# A helical minibinder for a GxxExxY protein from Opitutae

The site on this GxxExxY protein from Opitutae posed a problem of mixed chemistry. Along one exposed helix, a tyrosine, an isoleucine and a methionine lay among charged and polar residues, and beside them ran a short loop and a strand bearing a tryptophan. A binder had to cover the greasy side chains without stranding the polar groups around them. All structures and outcomes here were predicted by a model, and none was tested experimentally.

Target sequence: MDEAEIEKLIYKVIGAAMTVHSKIGYGLREKTYERALVVELQHLGIQYSQQSSYPVIYRDVKVDEYIPDLEVEDAVIVDTKTIENIGDYELGQMLTYLRFTQKTTGLIINFKHPSLQWRKVTLTPS

Starting binder, 65 residues: QSEEEIKEMKKALKAARKVLDSSSGSADTKLIQEIVFAALELMEDPNKENAKRLKELIKKYEEQQ

Structure prediction before any mutation:
Amino acid sequence: MDEAEIEKLIYKVIGAAMTVHSKIGYGLREKTYERALVVELQHLGIQYSQQSSYPVIYRDVKVDEYIPDLEVEDAVIVDTKTIENIGDYELGQMLTYLRFTQKTTGLIINFKHPSLQWRKVTLTPS
Amino acid sequence: QSEEEIKEMKKALKAARKVLDSSSGSADTKLIQEIVFAALELMEDPNKENAKRLKELIKKYEEQQ
């Protein structure tokens, strides 16, 4: 998927999250928003997976397995959150996930507040 | 589409990308929501009217910063 297609997909996911947030409000559990976002993606015909698995390898040994909460169109890792602020920890965690999954783009969406918050994270290949 | 129309569309989408690349916790969800949906509309149906609408929304957003 090229950069322009990924950018359009980001807009679609943010739009879906905005619809969820507008319809059900803030103050619910994080899992409720994750499930609602999945329902909205289904409604919009957007492909997603909650069961993609990526091995964490250290010195040629699998030491763990990462399963993203949500992966959209095999291109964007999406984390749904209900936290006070999206800070350096969440950004760093997403960068780590992008390295493990070999994806270039992640999206952190925070449903905590009356206004939806998000952060797009891009991993530039080096 | 004319070269001028394509240029205006790309400029408007580039401006909307800047909105998406920043934390928008201080911005009203209504205006940012309008920007997101106007950008989607422009990408789905490229034309002068959709580009103008997005440009106007971006200008309004920038005036609030």

In the starting complex, the binder's second helix lay along the target's helix from K8 to M18, while its first helix reached the target's E7, Y11 and W118. Each candidate was made from the baseline, meaning the best design up to that point, and was judged against it.

## The middle of the helical face

The first candidate, V36A, was far less likely to bind than the starting design, by the model, and was dropped. The binder's V36, midway along helix 2, had rested against the target's I14 and M18. With alanine there, the complex could not be placed with confidence, so there were no new contacts to read. Losing valine's two methyl groups probably left a hollow over this hydrophobic patch.

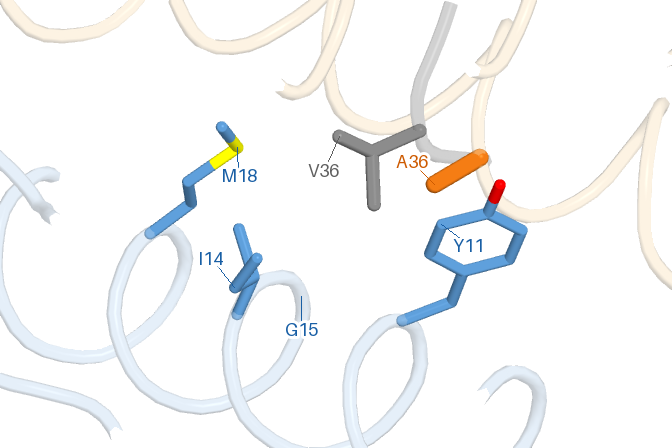
V36A is shown near the target's Y11, I14, G15 and M18, with the old side chain gray, the new one orange and target residues blue, as in the other close-ups. The close-ups each come from a single predicted structure, whose polar contacts are dashed; only those that persist from model to model count as bonds in the text.

The model rated R17H+L20E, both in helix 1, much less likely to bind, and the baseline stood. The binder's R17 had lain against the target's E7 and shared a backbone hydrogen bond with Y11, though it also sat near the like charge of K120. The binder's L20 had nestled against the target's Y11 and W118. No reliable pose emerged for the variant. A carboxylate would be costly to bury against those rings, and histidine lacks arginine's reach and dependable charge, but either swap could have been responsible.

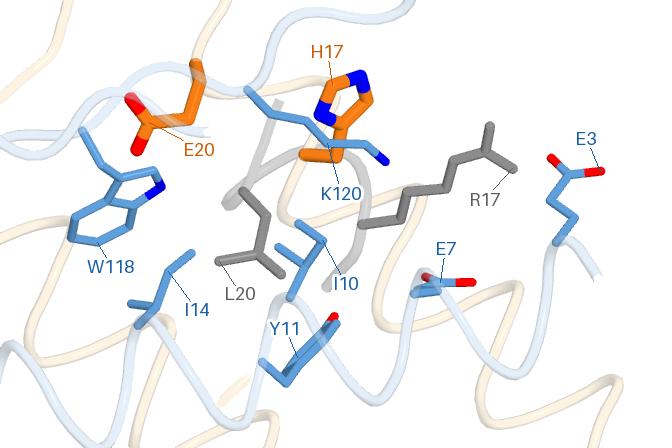
R17H+L20E is laid onto the earlier design's pose, among the target's E3, E7, I10, Y11, I14, W118 and K120.

With M43F, the modelled likelihood of binding was essentially unchanged, so methionine stayed. Near the end of helix 2, the binder's M43 had covered the target's K8 and Y11. Phenylalanine kept both and also reached E7. The position apparently had room for a ring, which could lie against the tyrosine and the hydrocarbon stems of the charged residues, but the wider coverage brought no clear benefit.

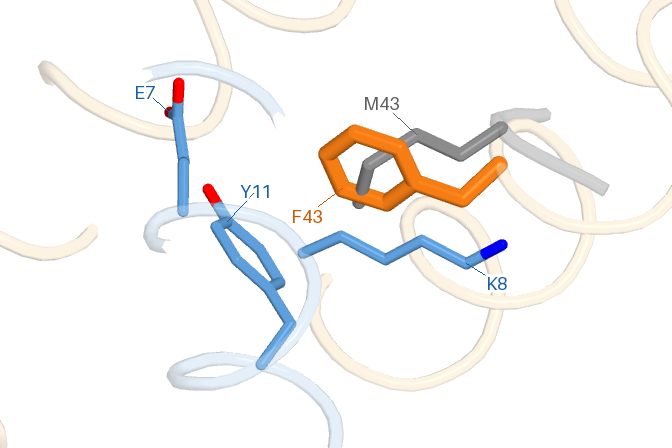
M43F is shown with the target's E7, K8 and Y11.

## The end of helix 1 and the target's strand

S23G made the binder far more likely to bind, by the model, and became the baseline. Serine at the end of helix 1 had only grazed the target's W118, and glycine did the same. The differences lay elsewhere. The binder's S24 gained a hydrogen bond to the backbone of the target's W118, and its G25 formed a backbone-to-backbone hydrogen bond with the target's L116. The binder's R17 also gained a salt bridge to the target's E7, while its V36 lost contact with M18. Glycine can adopt backbone angles that are awkward for other residues, so it plausibly let the chain turn out of the helix and settle beside the target's exposed backbone.

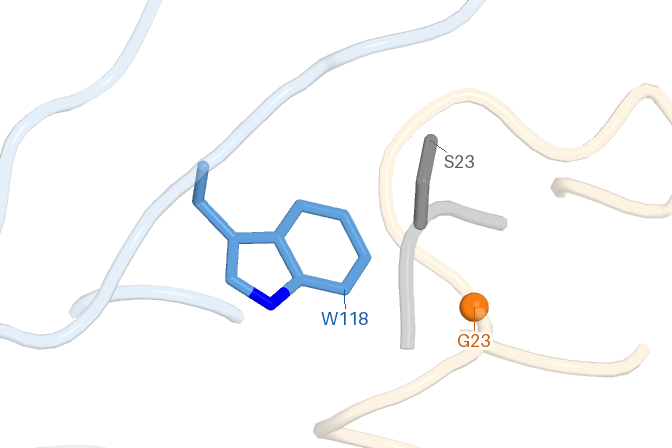
S23G is shown beside the target's W118, with the old binder laid onto the new pose.

## Around the target's M18, Y11 and W118

Next came Q33F, which was much less likely to bind in the model and was set aside. In the baseline, the binder's Q33 on helix 2 lay against the target's M18 and hydrogen-bonded to T19. Phenylalanine preserved the methionine contact but had no polar group for the threonine. The binder's loop residues S24, G25 and S26 also lost their hydrogen bonds to the target's W118, L116 and S115, respectively. A new salt bridge from the binder's D21 to the target's K120 did not make up the difference. The bulky ring may have shifted the binder enough to unseat its loop.

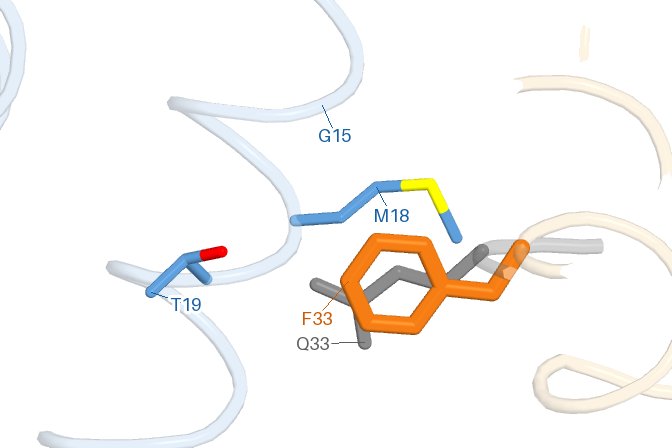
Q33F is shown with the target's G15, M18 and T19.

For L20I+Q64K, the model gave a higher likelihood of binding, and both swaps were carried forward. The binder's L20 had touched the target's Y11, I14 and W118. Isoleucine kept the Y11 contact and a backbone hydrogen bond to W118, but gave up the other packing. Position 64, in helix 3, had no steady target contact as glutamine or lysine. Elsewhere, the binder's M43 reached the target's E7, and its R17 lost the backbone hydrogen bond to Y11. These contacts did not explain the gain, and neither swap could be credited alone.

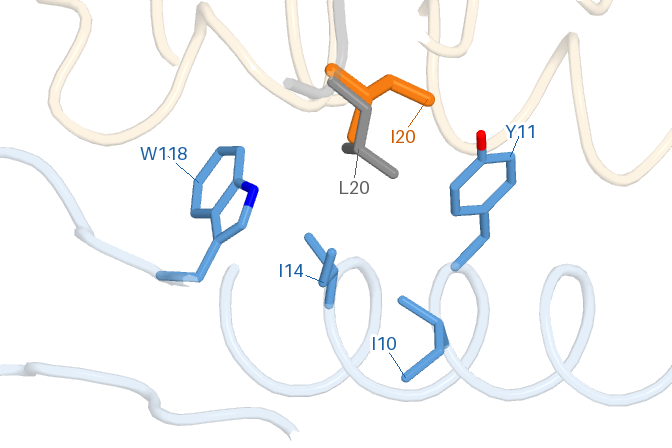
L20I is shown with the target's I10, Y11, I14 and W118.

G25T+L40M left the binder far less likely to bind, by the model, and was discarded. The binder's G25 had made the loop's backbone hydrogen bond to the target's L116, and its L40 on helix 2 had sat among the target's K8, Y11 and K12. The model found no trustworthy arrangement for the variant. Threonine's branched side chain may have distorted the loop, or flexible methionine may have filled leucine's place poorly, and the pair could not separate these possibilities.

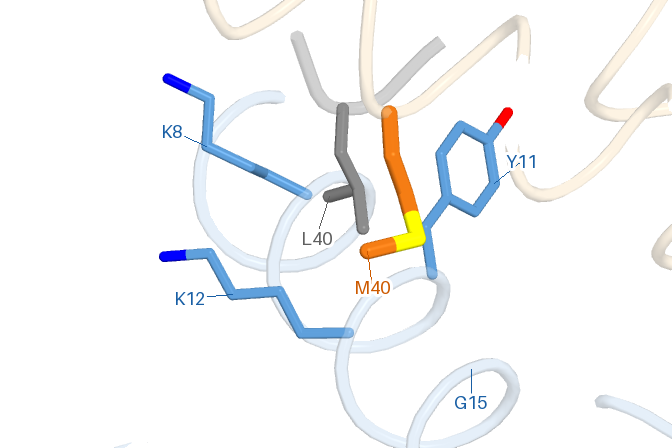
L40M is shown with the target's K8, Y11, K12 and G15.

The swap I32L came out about as likely to bind as the baseline, by the model, and was not adopted. Early in helix 2, the binder's I32 spanned the target's M18 and W118, and leucine touched the same pair. This spot seemed to need a nonpolar side chain of about that size, with little regard to where it branched.

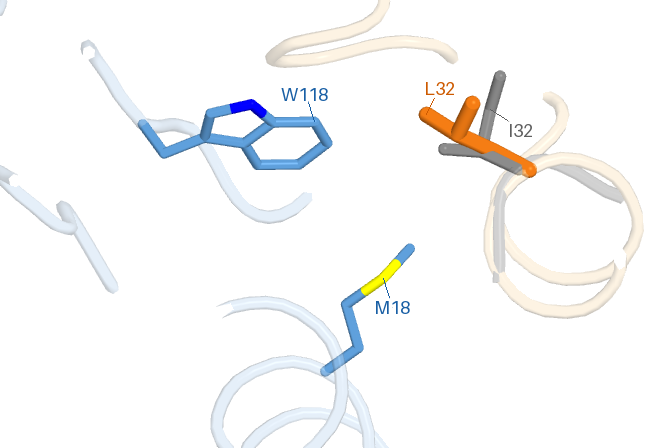
I32L is shown with the target's M18 and W118.

Under Q33I, the modelled chance of binding fell steeply, and glutamine was retained. Isoleucine contacted the target's M18 and additionally W118, but could not hydrogen-bond to T19. The binder's S26 lost its backbone hydrogen bond to the target's S115, and its I32 came away from M18. As with phenylalanine, a greasier side chain appeared a poor trade for the amide.

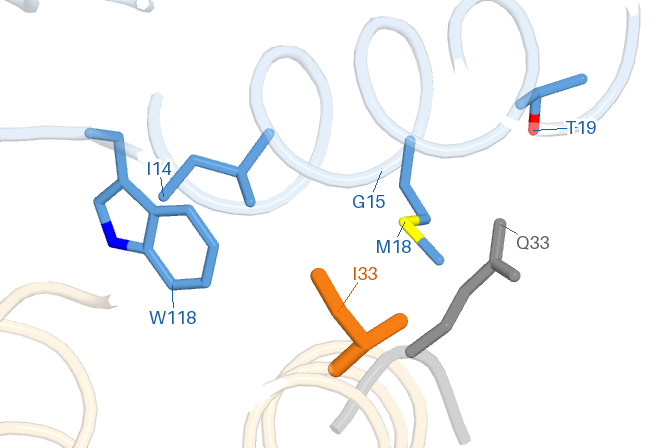
Q33I is shown with the target's I14, G15, M18, T19 and W118.

## The binder's loop and the length of helix 2

The candidate S24K+F37L was judged by the model to be far less likely to bind and went no further. The binder's S24 had tucked against the target's W118 and hydrogen-bonded to its backbone, whereas lysine merely brushed L116. On helix 2, the binder's F37 had lain over the target's G15, and leucine found no stable contact. A glycine leaves a shallow opening on a helix, which a broad ring may cover better than leucine can. Both swaps removed contacts, so their shares of the loss were unknown.

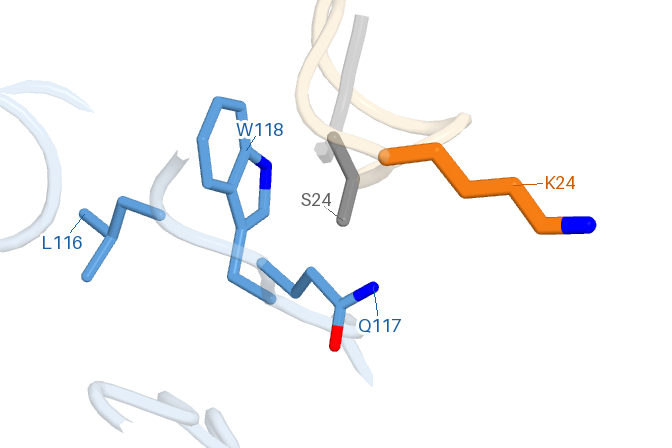
S24K is shown with the target's L116, Q117 and W118.

I20V+E44R was also much less likely to bind, by the model, leaving the baseline in place. Valine at binder position 20 touched the target's Y11 and W118 but lacked isoleucine's backbone hydrogen bond to W118. The binder's E44 had formed a salt bridge with the target's K8, and arginine made no lasting contact. The binder's R17 regained its backbone hydrogen bond to Y11, while its M43 lost E7. Reversing the charge opposite a lysine was a plausible cause, although the valine could have contributed.

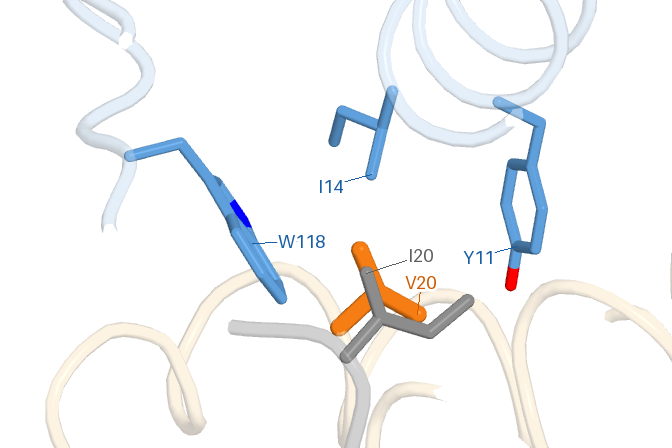
I20V is shown with the target's Y11, I14 and W118.

The model put L40R far below the baseline in likelihood of binding, and leucine was kept. Where the binder's L40 had engaged the target's K8, Y11 and K12, arginine touched only K12. The binder's Q33 lost its hydrogen bond to T19, although its I20 and V36 gained contacts with the target's W118 and I14, respectively. Leucine probably suited this spot because it covered the tyrosine and the lysines' nonpolar stems without bringing another positive charge between them.

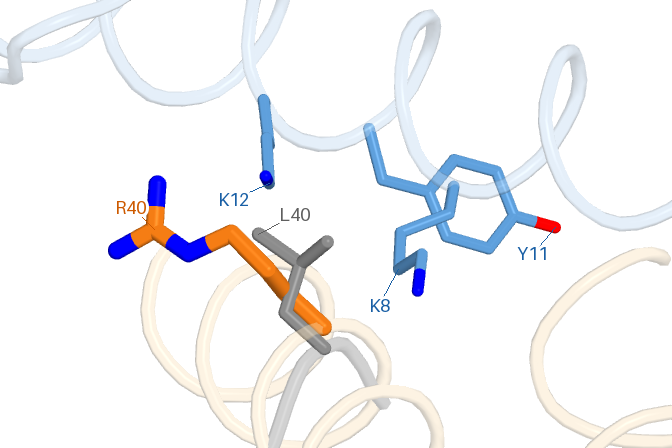
L40R is shown with the target's K8, Y11 and K12.

Q33V gave a binder much less likely to bind, by the model, and was not retained. Valine still touched the target's M18, but the hydrogen bond to T19 was gone. The binder's R17 moved near the like charge of the target's K120, and its M43 lost E7. Large, medium and small hydrophobic replacements at position 33 had now all kept M18 and lost T19, which pointed to glutamine's polar tip as the missing feature.

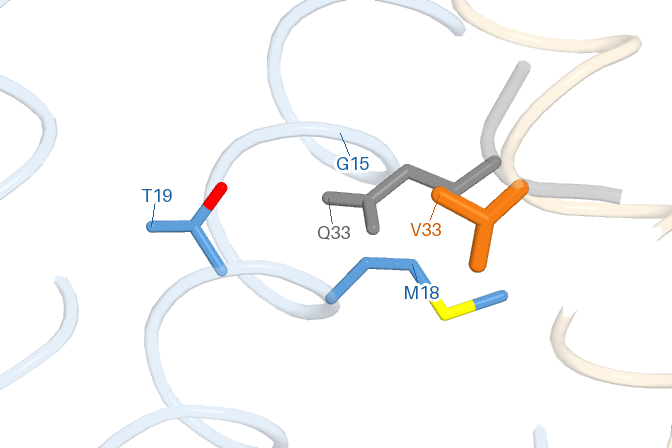
Q33V is shown with the target's G15, M18 and T19.

With M43A, binding became far less likely in the model, and the baseline again stood. The binder's M43 had stretched across the target's E7, K8 and Y11, while alanine scarcely reached K8. A new contact between the binder's I20 and the target's W118 did not compensate. Since phenylalanine had been tolerated, the requirement here seemed to be enough nonpolar bulk to cover that surface.

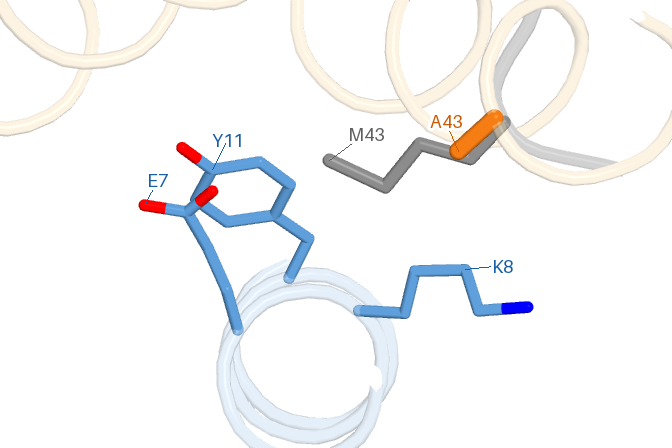
M43A is shown with the target's E7, K8 and Y11.

By the model, I20V+S24E was much less likely to bind, and neither swap was kept. This time the binder's V20 held the backbone hydrogen bond to the target's W118 and touched both Y11 and W118. Glutamate at position 24 lost serine's hold on W118 and only skimmed the target's Q117. The binder's G25 and S26 lost their hydrogen bonds to L116 and S115, and its V36 traded the target's Y11 for M18. Long side chains of either charge had now lost serine's contacts, suggesting a tight fit, although neither was tested alone.

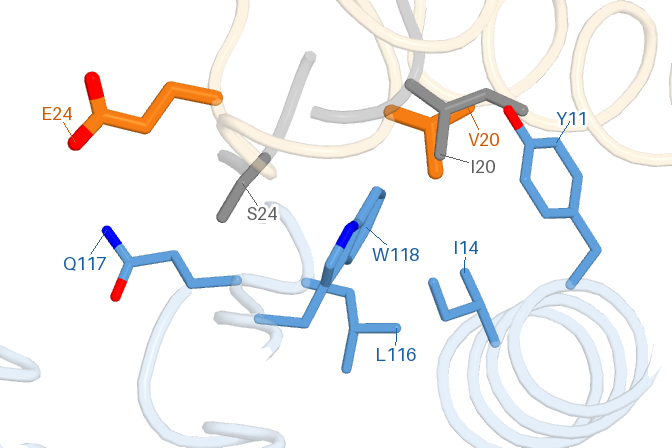
I20V+S24E is shown with the target's Y11, I14, L116, Q117 and W118.

## Helix 3, away from the target

K64R was more likely to bind, by the model, and became the baseline. Neither lysine nor arginine at this position near the binder's C-terminus made steady contact with the target. The only contact gained was between the binder's I20 and the target's W118, and it had also appeared in candidates that fared badly. Any effect was presumably indirect, and the contacts did not account for it.

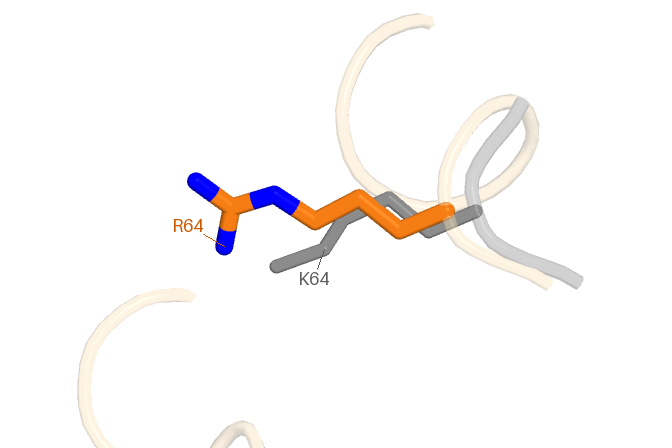
K64R is shown with no target residue close enough to be drawn.

## The whole interface

That candidate was the best of the run, differing from the start by L20I+S23G+Q64R. By the model it was far more likely to bind than the starting design, and its interface was predicted with confidence.

Final binder: QSEEEIKEMKKALKAARKVIDSGSGSADTKLIQEIVFAALELMEDPNKENAKRLKELIKKYEERQ

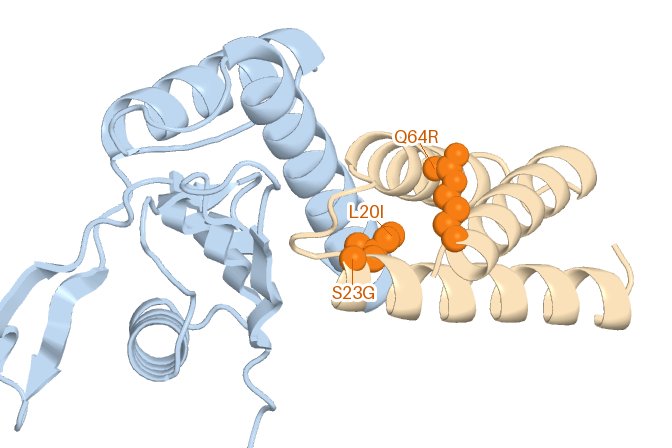
The final complex is shown with the target pale blue, the binder pale orange and the side chains that differ from the start as orange spheres.

The predictions favored nonpolar cover for the target's Y11, M18 and W118. On the binder, that meant isoleucine at 20, isoleucine or leucine at 32, valine at 36, leucine at 40, and methionine or phenylalanine at 43. Alanine at 36 or 43 and arginine at 40 were strongly disfavored. Binder position 33 called for glutamine, which lay against the target's M18 while hydrogen-bonding to T19 and the backbone of G15, and every hydrophobic substitute tried there fared much worse.

The predictions also favored glycine at binder position 23, followed by a loop of small residues, S24, G25 and S26, hydrogen-bonded to the target's W118, L116 and S115. The best design kept F37 over the target's G15, R17 paired with the target's E7, and E44 paired with its K8. Evidence from paired swaps was less certain, but it argued against enlarging residues 24 and 25, placing a charge at 20, or putting a positive side chain opposite the target's K8.